# Fitting a minibinder to a bacterial response regulator

The site on this bacterial response regulator mixes leucine and phenylalanine side chains with lysines and a loop that offers hydrogen-bonding groups. The chemical problem is to displace water from the nonpolar surface without leaving polar groups buried and unpaired. All structures and binding outcomes here are computer predictions, not measurements.

Target sequence: MIRIGIVDELKLFRKGFSLLLSQLEEIEVVFQCSNGIELFKKLKVVDVDIIFLEIKMPIMDGFQIASLLNKNYPNIKVLVLSNYNDSYSIARMFKYNVSGFLTKNIAFSRLKIAIKYVYNNGIYYDNQISRIINQSAENKSITEIIISDKEVEIIKLYAR

Starting binder, 89 residues: SLSEKQEEKLLKMINIGNGPDYTDEELEKLLSDDDDDGLDVSYRELYSFLKFAYNLKKENMTESKKKNYQRLLSALQKKVEEEEEEDDD

Co-folded model of the target and the binder:
């Protein structure tokens, strides 16, 4: 039973995505949170394997949440699920050791694969995300501003 | 949290590609915010979520069921436009 948390500011997305995931036999949604404050309260009392994380949220955005999860809960797998997928955003998330980056255009067959792969300590990137990462590496001025050489090595290790 | 009736309504929308084709009247009733089963969310939020659900499920739909779902999304987009015009007042 894979335990999943959902973090997204939009009420209907959290509840509707939970209903969609409930159609999968191996998955249990153990919490839904609208912001980082609520999330970190839940993490004190609820165990979770994978967090689906939106980037755009008020007050504490997905980058700040991913940074804190990496520091304080490094064993929790983070799957970013957002259409906010420019190369800068992808590079920042990989700096925080997220286990995957998905867009909201993903098909159910691919979503199921991503969940199982990440649960088994894999890193999931679709071809579009891999292409964006490669273009950022060729454009060193953007990458150098945001990502150190050490952080680039971390991203290459997680990019397959 | 959603009531049982609200969850049932949301599931009908999510699964619109799995059943028989809906008439325009049935789509309008499904989107209406009547009685006990209203979802209490903006039409923009509902549109955003149902578009996400469509993208998840469309690879397993026939072309007829895709068109039925797209009719739902189009009807909802019109309600979003109407809602945003009212909010400008």
């Amino acid at each position: 039973m894979i335990r999943i948390g959902i973090v997204d500011e939009l009420k209907l997305f959290r509840k509707g995505f939970s209903l969609l995931l409930s159609q999968l036999e191996e998955i249990e949604v153990v919490f839904q949170c609208s912001n980082g404050i609520e999330l970190f309260k839940k993490l004190k009392v609820v165990d979770v394997d994978i967090i689906f994380l939106e980037i755009k949220m008020p007050i504490m955005d997905g980058f700040q949440i991913a940074s804190l999860l990496n520091k304080n809960y490094p064993n929790i797998k983070v799957l970013v699920l957002s259409n906010y997928n420019d190369s800068y955003s992808i590079a920042r998330m990989f700096k925080y050791n997220v286990s995957g980056f998905l867009t909201k255009n993903i098909a159910f067959s691919r979503l199921k694969i991503a969940i199982k792969y990440v649960y088994n300590n894999g890193i999931y990137y679709d071809n579009q995300i891999s292409r964006i990462i490669n273009q950022s590496a060729e454009n060193k001025s953007i990458t150098e501003i945001i990502i150190s050489d050490k952080e680039v090595e971390i991203i290459k290790l997680y990019a397959r | 949290s959603l009531s049982e009736k609200q969850e049932e309504k949301l599931l009908k929308m999510i699964n619109i590609g799995n059943g028989p084709d809906y008439t325009d009247e049935e789509l309008e009733k499904l989107l209406s915010d009547d009685d006990d089963d209203g979802l209490d969310v903006s039409y923009r939020e509902l549109y955003s979520f149902l578009k996400f659900a469509y993208n998840l499920k469309k690879e397993n739909m026939t072309e007829s069921k895709k068109k039925n779902y797209q009719r739902l999304l189009s009807a909802l987009q019109k309600k979003v436009e109407e809602e945003e015009e009212e909010d400008d007042d």

The binder meets the target mainly through its first and third helices. Each trial is compared with the working design, the best so far.

## Trial 1: Tyrosine in place of Leu2, phenylalanine in place of Leu10

If these edits are made, binding is probably compromised. Binder Leu2, in a loop, lies against target Lys15, while binder Leu10, in the first helix, touches target Leu12 and Leu19. Neither aromatic replacement keeps a steady contact, and the binder shifts. The larger rings may fit poorly together, but their effects cannot be separated. Both leucines stay.

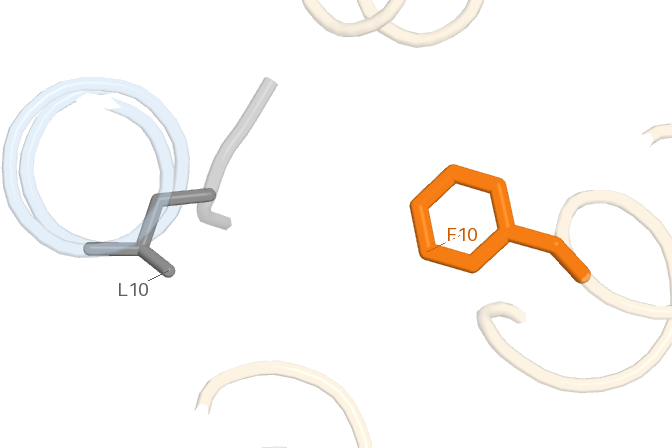
Phenylalanine (orange) in place of binder Leu10 (gray), with the old binder laid onto the new pose; target residues, blue elsewhere, are too distant to draw. Dashes in these pictures mark polar contacts in a single prediction; a bond that most other predictions lack is treated as absent in the text.

## Trial 2: Arginine in place of Glu59

With this edit, the binder is likely on par with the working design. Binder Glu59, in the loop after the third helix, hydrogen-bonds to target Ser109. Arginine rests against target Ala107 instead, and binder Leu56 loses touch with target Leu111. Tolerance of a charge reversal suggests that the hydrogen bond adds little. Glu59 stays.

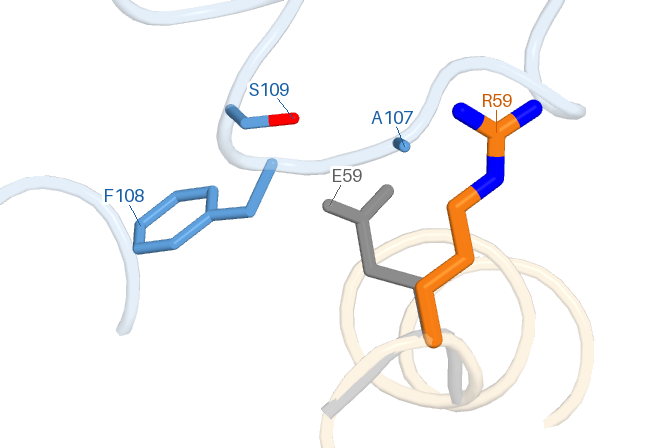
Arginine in place of binder Glu59, with target Ala107, Phe108 and Ser109.

## Trial 3: Phenylalanine in place of Ile14, valine in place of Glu45

This variant shows a large loss of predicted affinity. Binder Ile14, in the first helix, meets target Leu20, and binder Glu45, in the third, meets target Leu12. The variant cannot be placed reliably, so its contacts are unknown. The ring may crowd the interface, or valine, a poor helix former, may unsettle the third helix. Neither edit is kept.

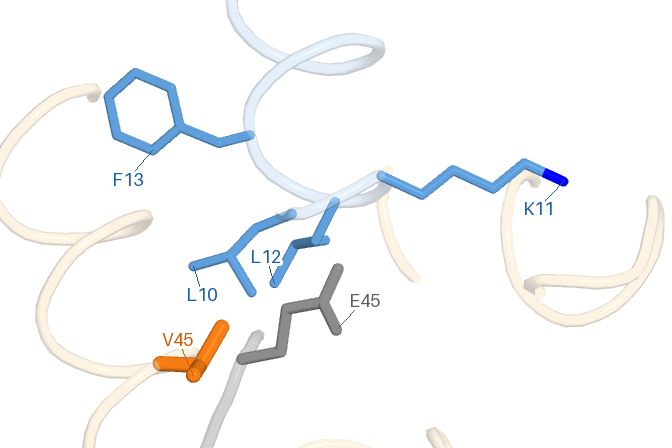
Valine in place of binder Glu45, with target Leu10, Lys11, Leu12 and Phe13.

## Trial 4: Glutamine in place of Glu45, lysine in place of Leu56

For binding, these third-helix edits are predicted to be very harmful. Binder Glu45 touches target Leu12, while binder Leu56 nestles among target Ile106, Phe108 and Leu111 and shares a backbone hydrogen bond with Phe108. No dependable bound arrangement remains. A charge among those nonpolar groups is a plausible cause, though glutamine may contribute. Both edits are dropped.

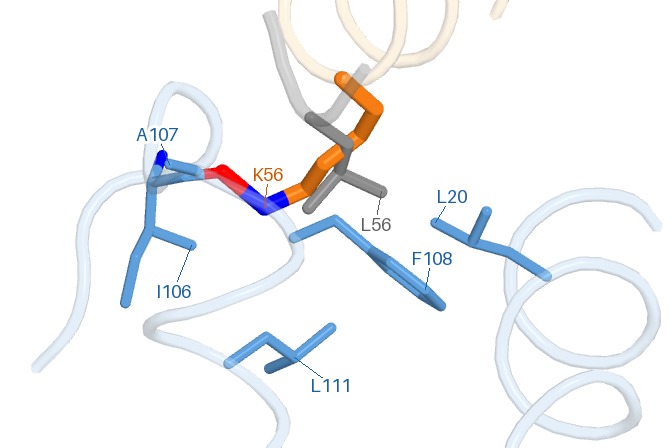
Lysine in place of binder Leu56, with target Leu20, Ile106, Phe108 and Leu111.

## Trial 5: Glutamine in place of both Leu2 and Phe49

Given these edits, predicted binding drops sharply. Binder Leu2 touches target Lys15, and binder Phe49, in the third helix, covers target Leu12, Phe13, Gly16 and Leu20. Glycine has no side chain, leaving room for a ring against the target helix. The variant's placement is uncertain. A polar amide probably replaces that ring poorly, although neither edit is isolated. The working design stands.

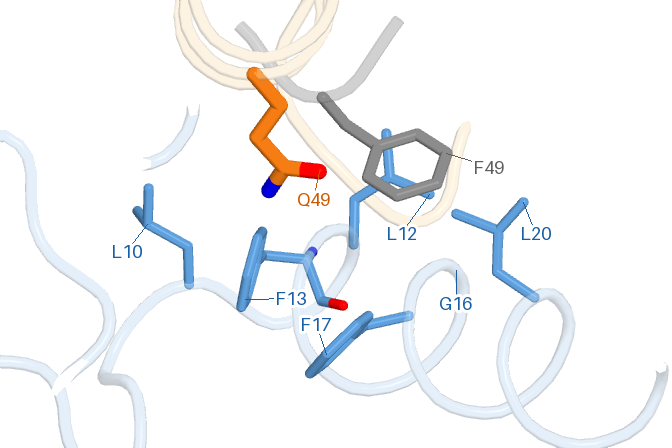
Glutamine in place of binder Phe49, laid onto the earlier pose, with target Leu12, Phe13, Gly16 and Leu20.

## Trial 6: Tryptophan in place of Phe52, leucine in place of Glu59

If both edits are made, binding is probably severely compromised. Binder Phe52 reaches from the third helix to target Phe13, Phe17, Leu20, Leu81 and Lys104, while binder Glu59 bonds to target Ser109. The variant finds no convincing fit. Since position 59 tolerates arginine, suspicion falls on tryptophan's bulk, but leucine is not cleared. Neither is adopted.

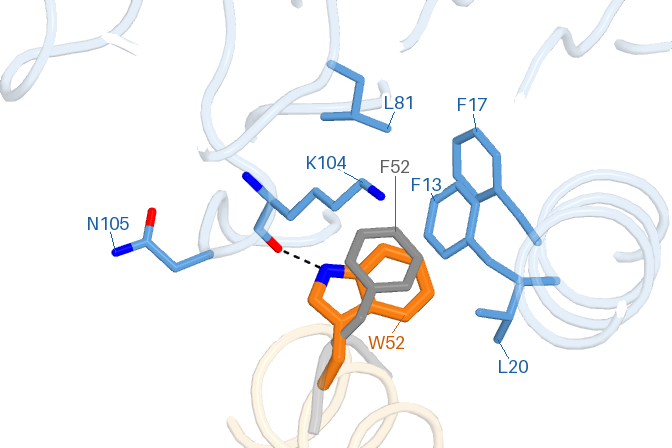
Tryptophan in place of binder Phe52, with target Phe13, Phe17, Leu81 and Lys104.

## Trial 7: Methionine in place of Leu10, phenylalanine in place of Leu50

These edits likely give a poorer binder than the working design. Methionine preserves leucine's contacts with target Leu12 and Leu19 and adds target Lys15; binder Glu7 also reaches target Leu19. Binder position 50, in the third helix, makes no lasting target contact with either side chain. The contacts do not explain the loss, and the pair is discarded.

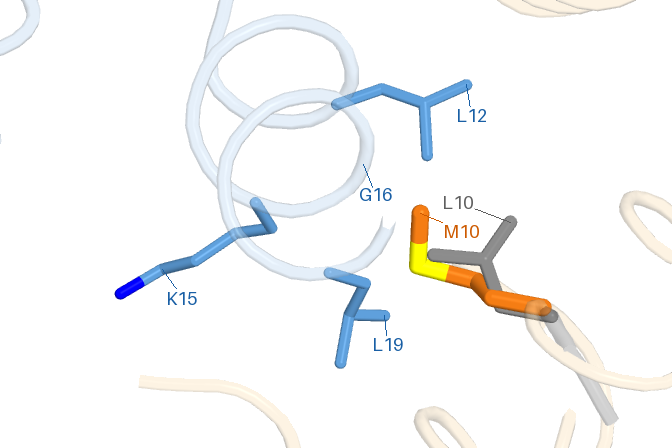
Methionine in place of binder Leu10, with target Leu12, Lys15, Gly16 and Leu19.

## Trial 8: Lysine in place of Leu11

This variant gains predicted affinity. Both side chains at this first-helix position lean on target Leu19, so the contacts alone give no reason. Perhaps lysine's hydrocarbon stem supplies the packing while its charged tip stays in water, an arrangement suited to the edge of an interface. Binder Lys11 joins the working design.

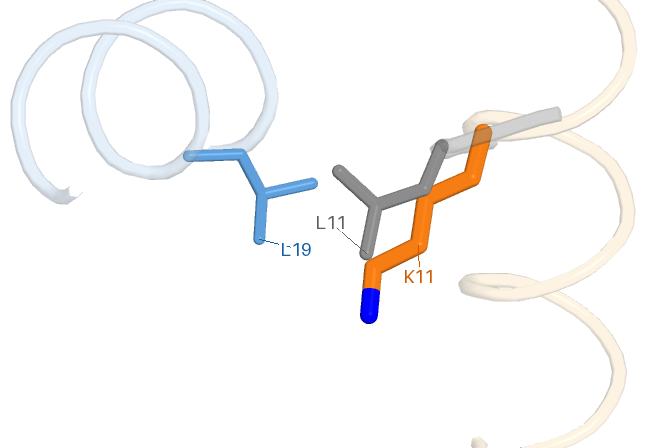
Lysine in place of binder Leu11, with target Leu19.

## Trial 9: Glycine in place of Glu59

For binding, this edit is predicted to be inconsequential. Glycine gives up the binder loop's hydrogen bond to target Ser109 and forms no steady contact in exchange. As with arginine, the bond seems dispensable, perhaps because water can satisfy the serine just as well. Glu59 is retained.

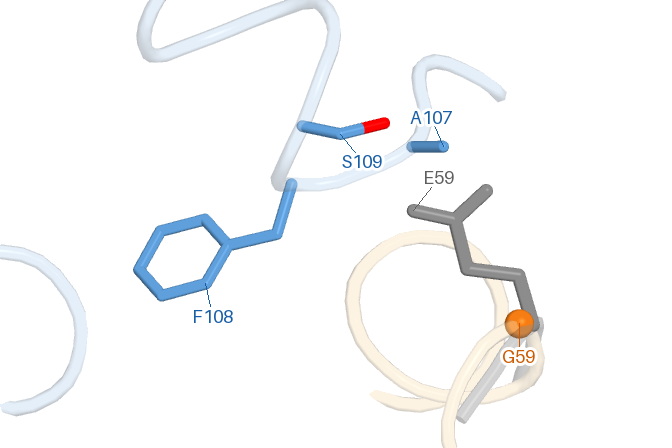
Glycine in place of binder Glu59, with target Ala107, Phe108 and Ser109.

## Trial 10: Alanine in place of Glu85

Given this edit, predicted binding stays level. Binder position 85 lies in the fourth helix, where neither glutamate nor alanine consistently touches the target. Removing this charge apparently matters little to the interface, and the edit is not carried forward.

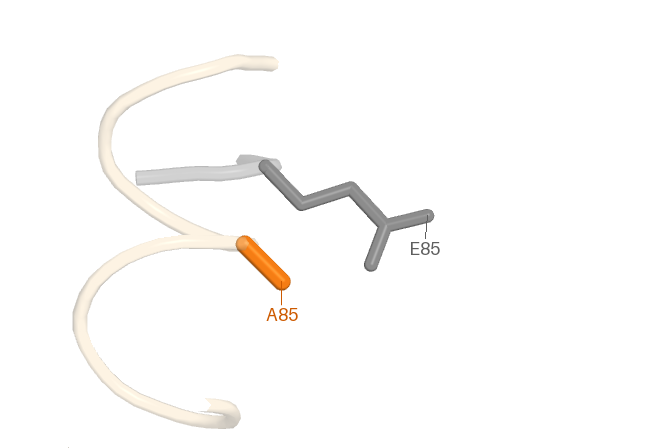
Alanine in place of binder Glu85, with no target residue near enough to draw.

## Trial 11: Asparagine in place of Leu2, valine in place of Phe49

If these edits are made, binding is probably much weaker. Asparagine loses leucine's contact with target Lys15. Valine still touches target Leu12 and Phe13 but no longer reaches Gly16 or Leu20. Elsewhere, binder Leu10 picks up target Lys15, and binder Ile14 and Phe52 pick up target Leu20, evidently without compensating. Valine is nonpolar, so size and shape may also matter at position 49. However, both trials there also alter position 2. Neither edit is kept.

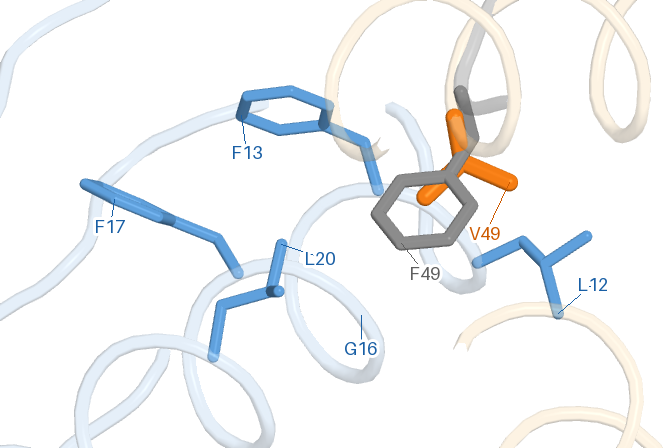
Valine in place of binder Phe49, with target Leu12, Phe13, Gly16 and Leu20.

## Trial 12: Glutamine in place of Lys57

This edit likely makes a better binder than the working design. Binder Lys57, late in the third helix, only grazes target Leu20, whereas glutamine settles against it. A neutral amide is probably cheaper than a charged amine to draw out of water beside a leucine. Gln57 is carried forward.

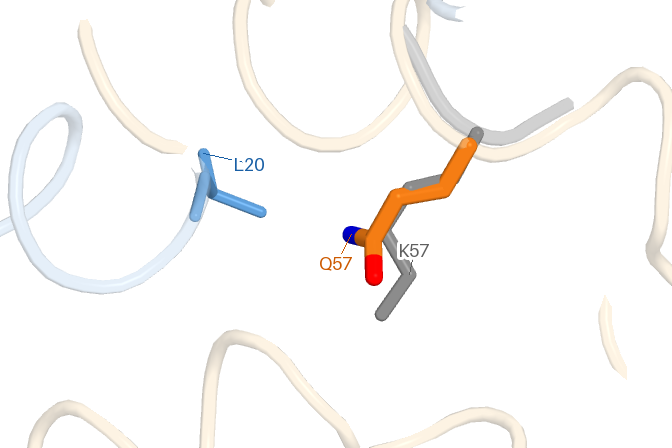
Glutamine in place of binder Lys57, with target Leu20.

## Trial 13: Isoleucine in place of Leu56

This variant loses predicted affinity. Isoleucine keeps leucine's contacts with target Leu20, Phe108 and Leu111, along with the backbone hydrogen bond, but misses target Ile106. Binder Phe52 gains target Leu20, while binder Glu7 loses target Leu19. The two residues are isomers, which points to shape: branching nearer the backbone seems to fit this pocket less well. Leu56 stays.

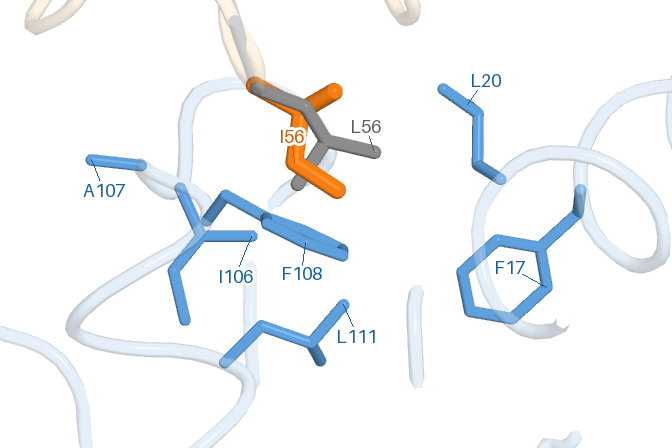
Isoleucine in place of binder Leu56, with target Leu20, Ile106, Phe108 and Leu111.

## Trial 14: Aspartate in place of Leu56

For binding, this edit is expected to be highly damaging. Leucine sits among target Leu20, Ile106, Phe108 and Leu111; with aspartate, the binder has no trustworthy placement. Burying a short, charged side chain there probably costs hydration and sacrifices packing. Together with lysine and isoleucine, this suggests a pocket selective for both nonpolar character and shape. Leu56 again stays.

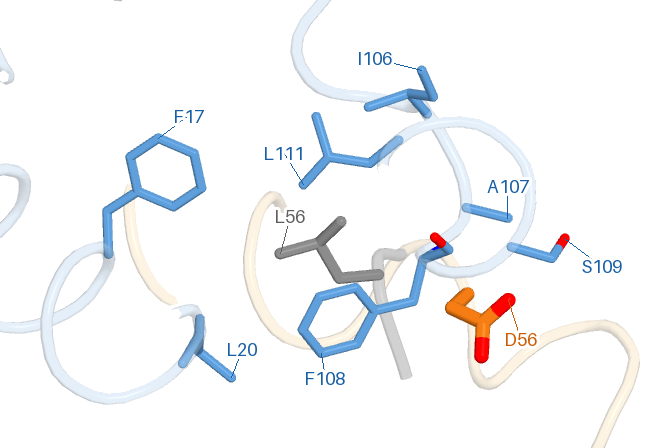
Aspartate in place of binder Leu56, laid onto the earlier pose, with target Leu20, Ile106, Phe108 and Leu111.

## Trial 15: Leucine in place of Met13, isoleucine in place of Ala75

Given these edits, predicted binding rises. Binder positions 13 and 75, in the first and fourth helices, have no stable target contact before or after, so the contacts leave the gain unexplained. Better packing within the binder is one possibility. Both edits enter the working design, with neither credited alone.

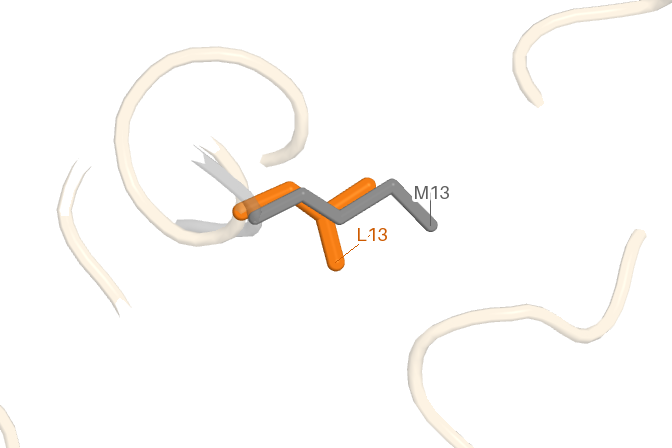
Leucine in place of binder Met13, with no target residue near enough to draw.

## Trial 16: Tyrosine in place of Leu2, asparagine in place of Ser48

If these edits are made, binding is probably improved. Tyrosine retains leucine's contact with target Lys15 and adds target Lys11. Binder position 48, in the third helix, has no steady target contact in either form. Binder Leu56 gains target Ala107, and binder Gln57 gains target Phe108. Meanwhile, binder Glu7 leaves target Leu19, and binder Glu45 loses a hydrogen bond to the backbone of target Leu12.

An aromatic ring can lie along lysine stems and attract their positive tips, which may help here. Yet the same tyrosine makes no steady contact in Trial 1, so its effect seems to depend on the surrounding sequence, and asparagine may contribute. Both edits are kept.

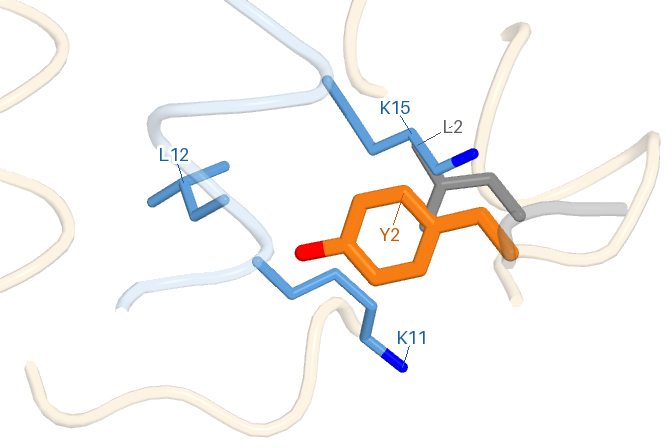
Tyrosine in place of binder Leu2, with target Lys11, Leu12 and Lys15.

## The design with Tyr2, Lys11, Leu13, Asn48, Gln57 and Ile75

The overall best design comes from Trial 16. It is predicted to bind far better than the starting binder, and its interface is modelled with confidence.

Final sequence: SYSEKQEEKLKKLINIGNGPDYTDEELEKLLSDDDDDGLDVSYRELYNFLKFAYNLQKENMTESKKKNYQRLLSILQKKVEEEEEEDDD

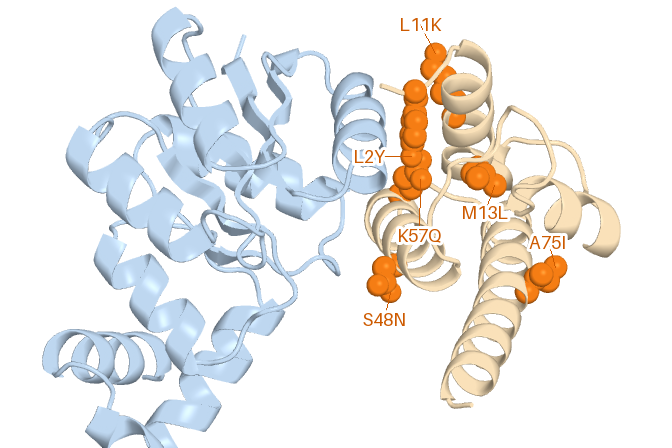
The whole final complex, with the target pale blue, the binder pale orange and side chains that differ from the start as orange spheres.

## What this target wants from a binder

The predictions favor a nonpolar core on the binder's third helix: Phe49 over target Leu12, Phe13, Gly16 and Leu20; Phe52 against target Phe13, Phe17, Leu81 and Lys104; and Leu56 among target Ile106, Phe108 and Leu111, with its backbone bonded to Phe108. The case for leucine at 56 is the most direct, since the phenylalanines are altered only in paired edits. Binder Leu10 and Ile14 extend this surface with aliphatic side chains around target Leu19.

Around the core, the predictions favor lysine at binder position 11, glutamine at 57 and, together with Asn48, tyrosine at 2. Binder Leu13 and Ile75 appear to help as a pair without steady target contact, while positions 59 and 85 seem permissive.

The predictions argue against charge or branching near the backbone at binder position 56. With less certainty, they also discourage small or polar residues at 49, a larger ring at 52, aromatic bulk at 10 or 14, and replacing Glu45.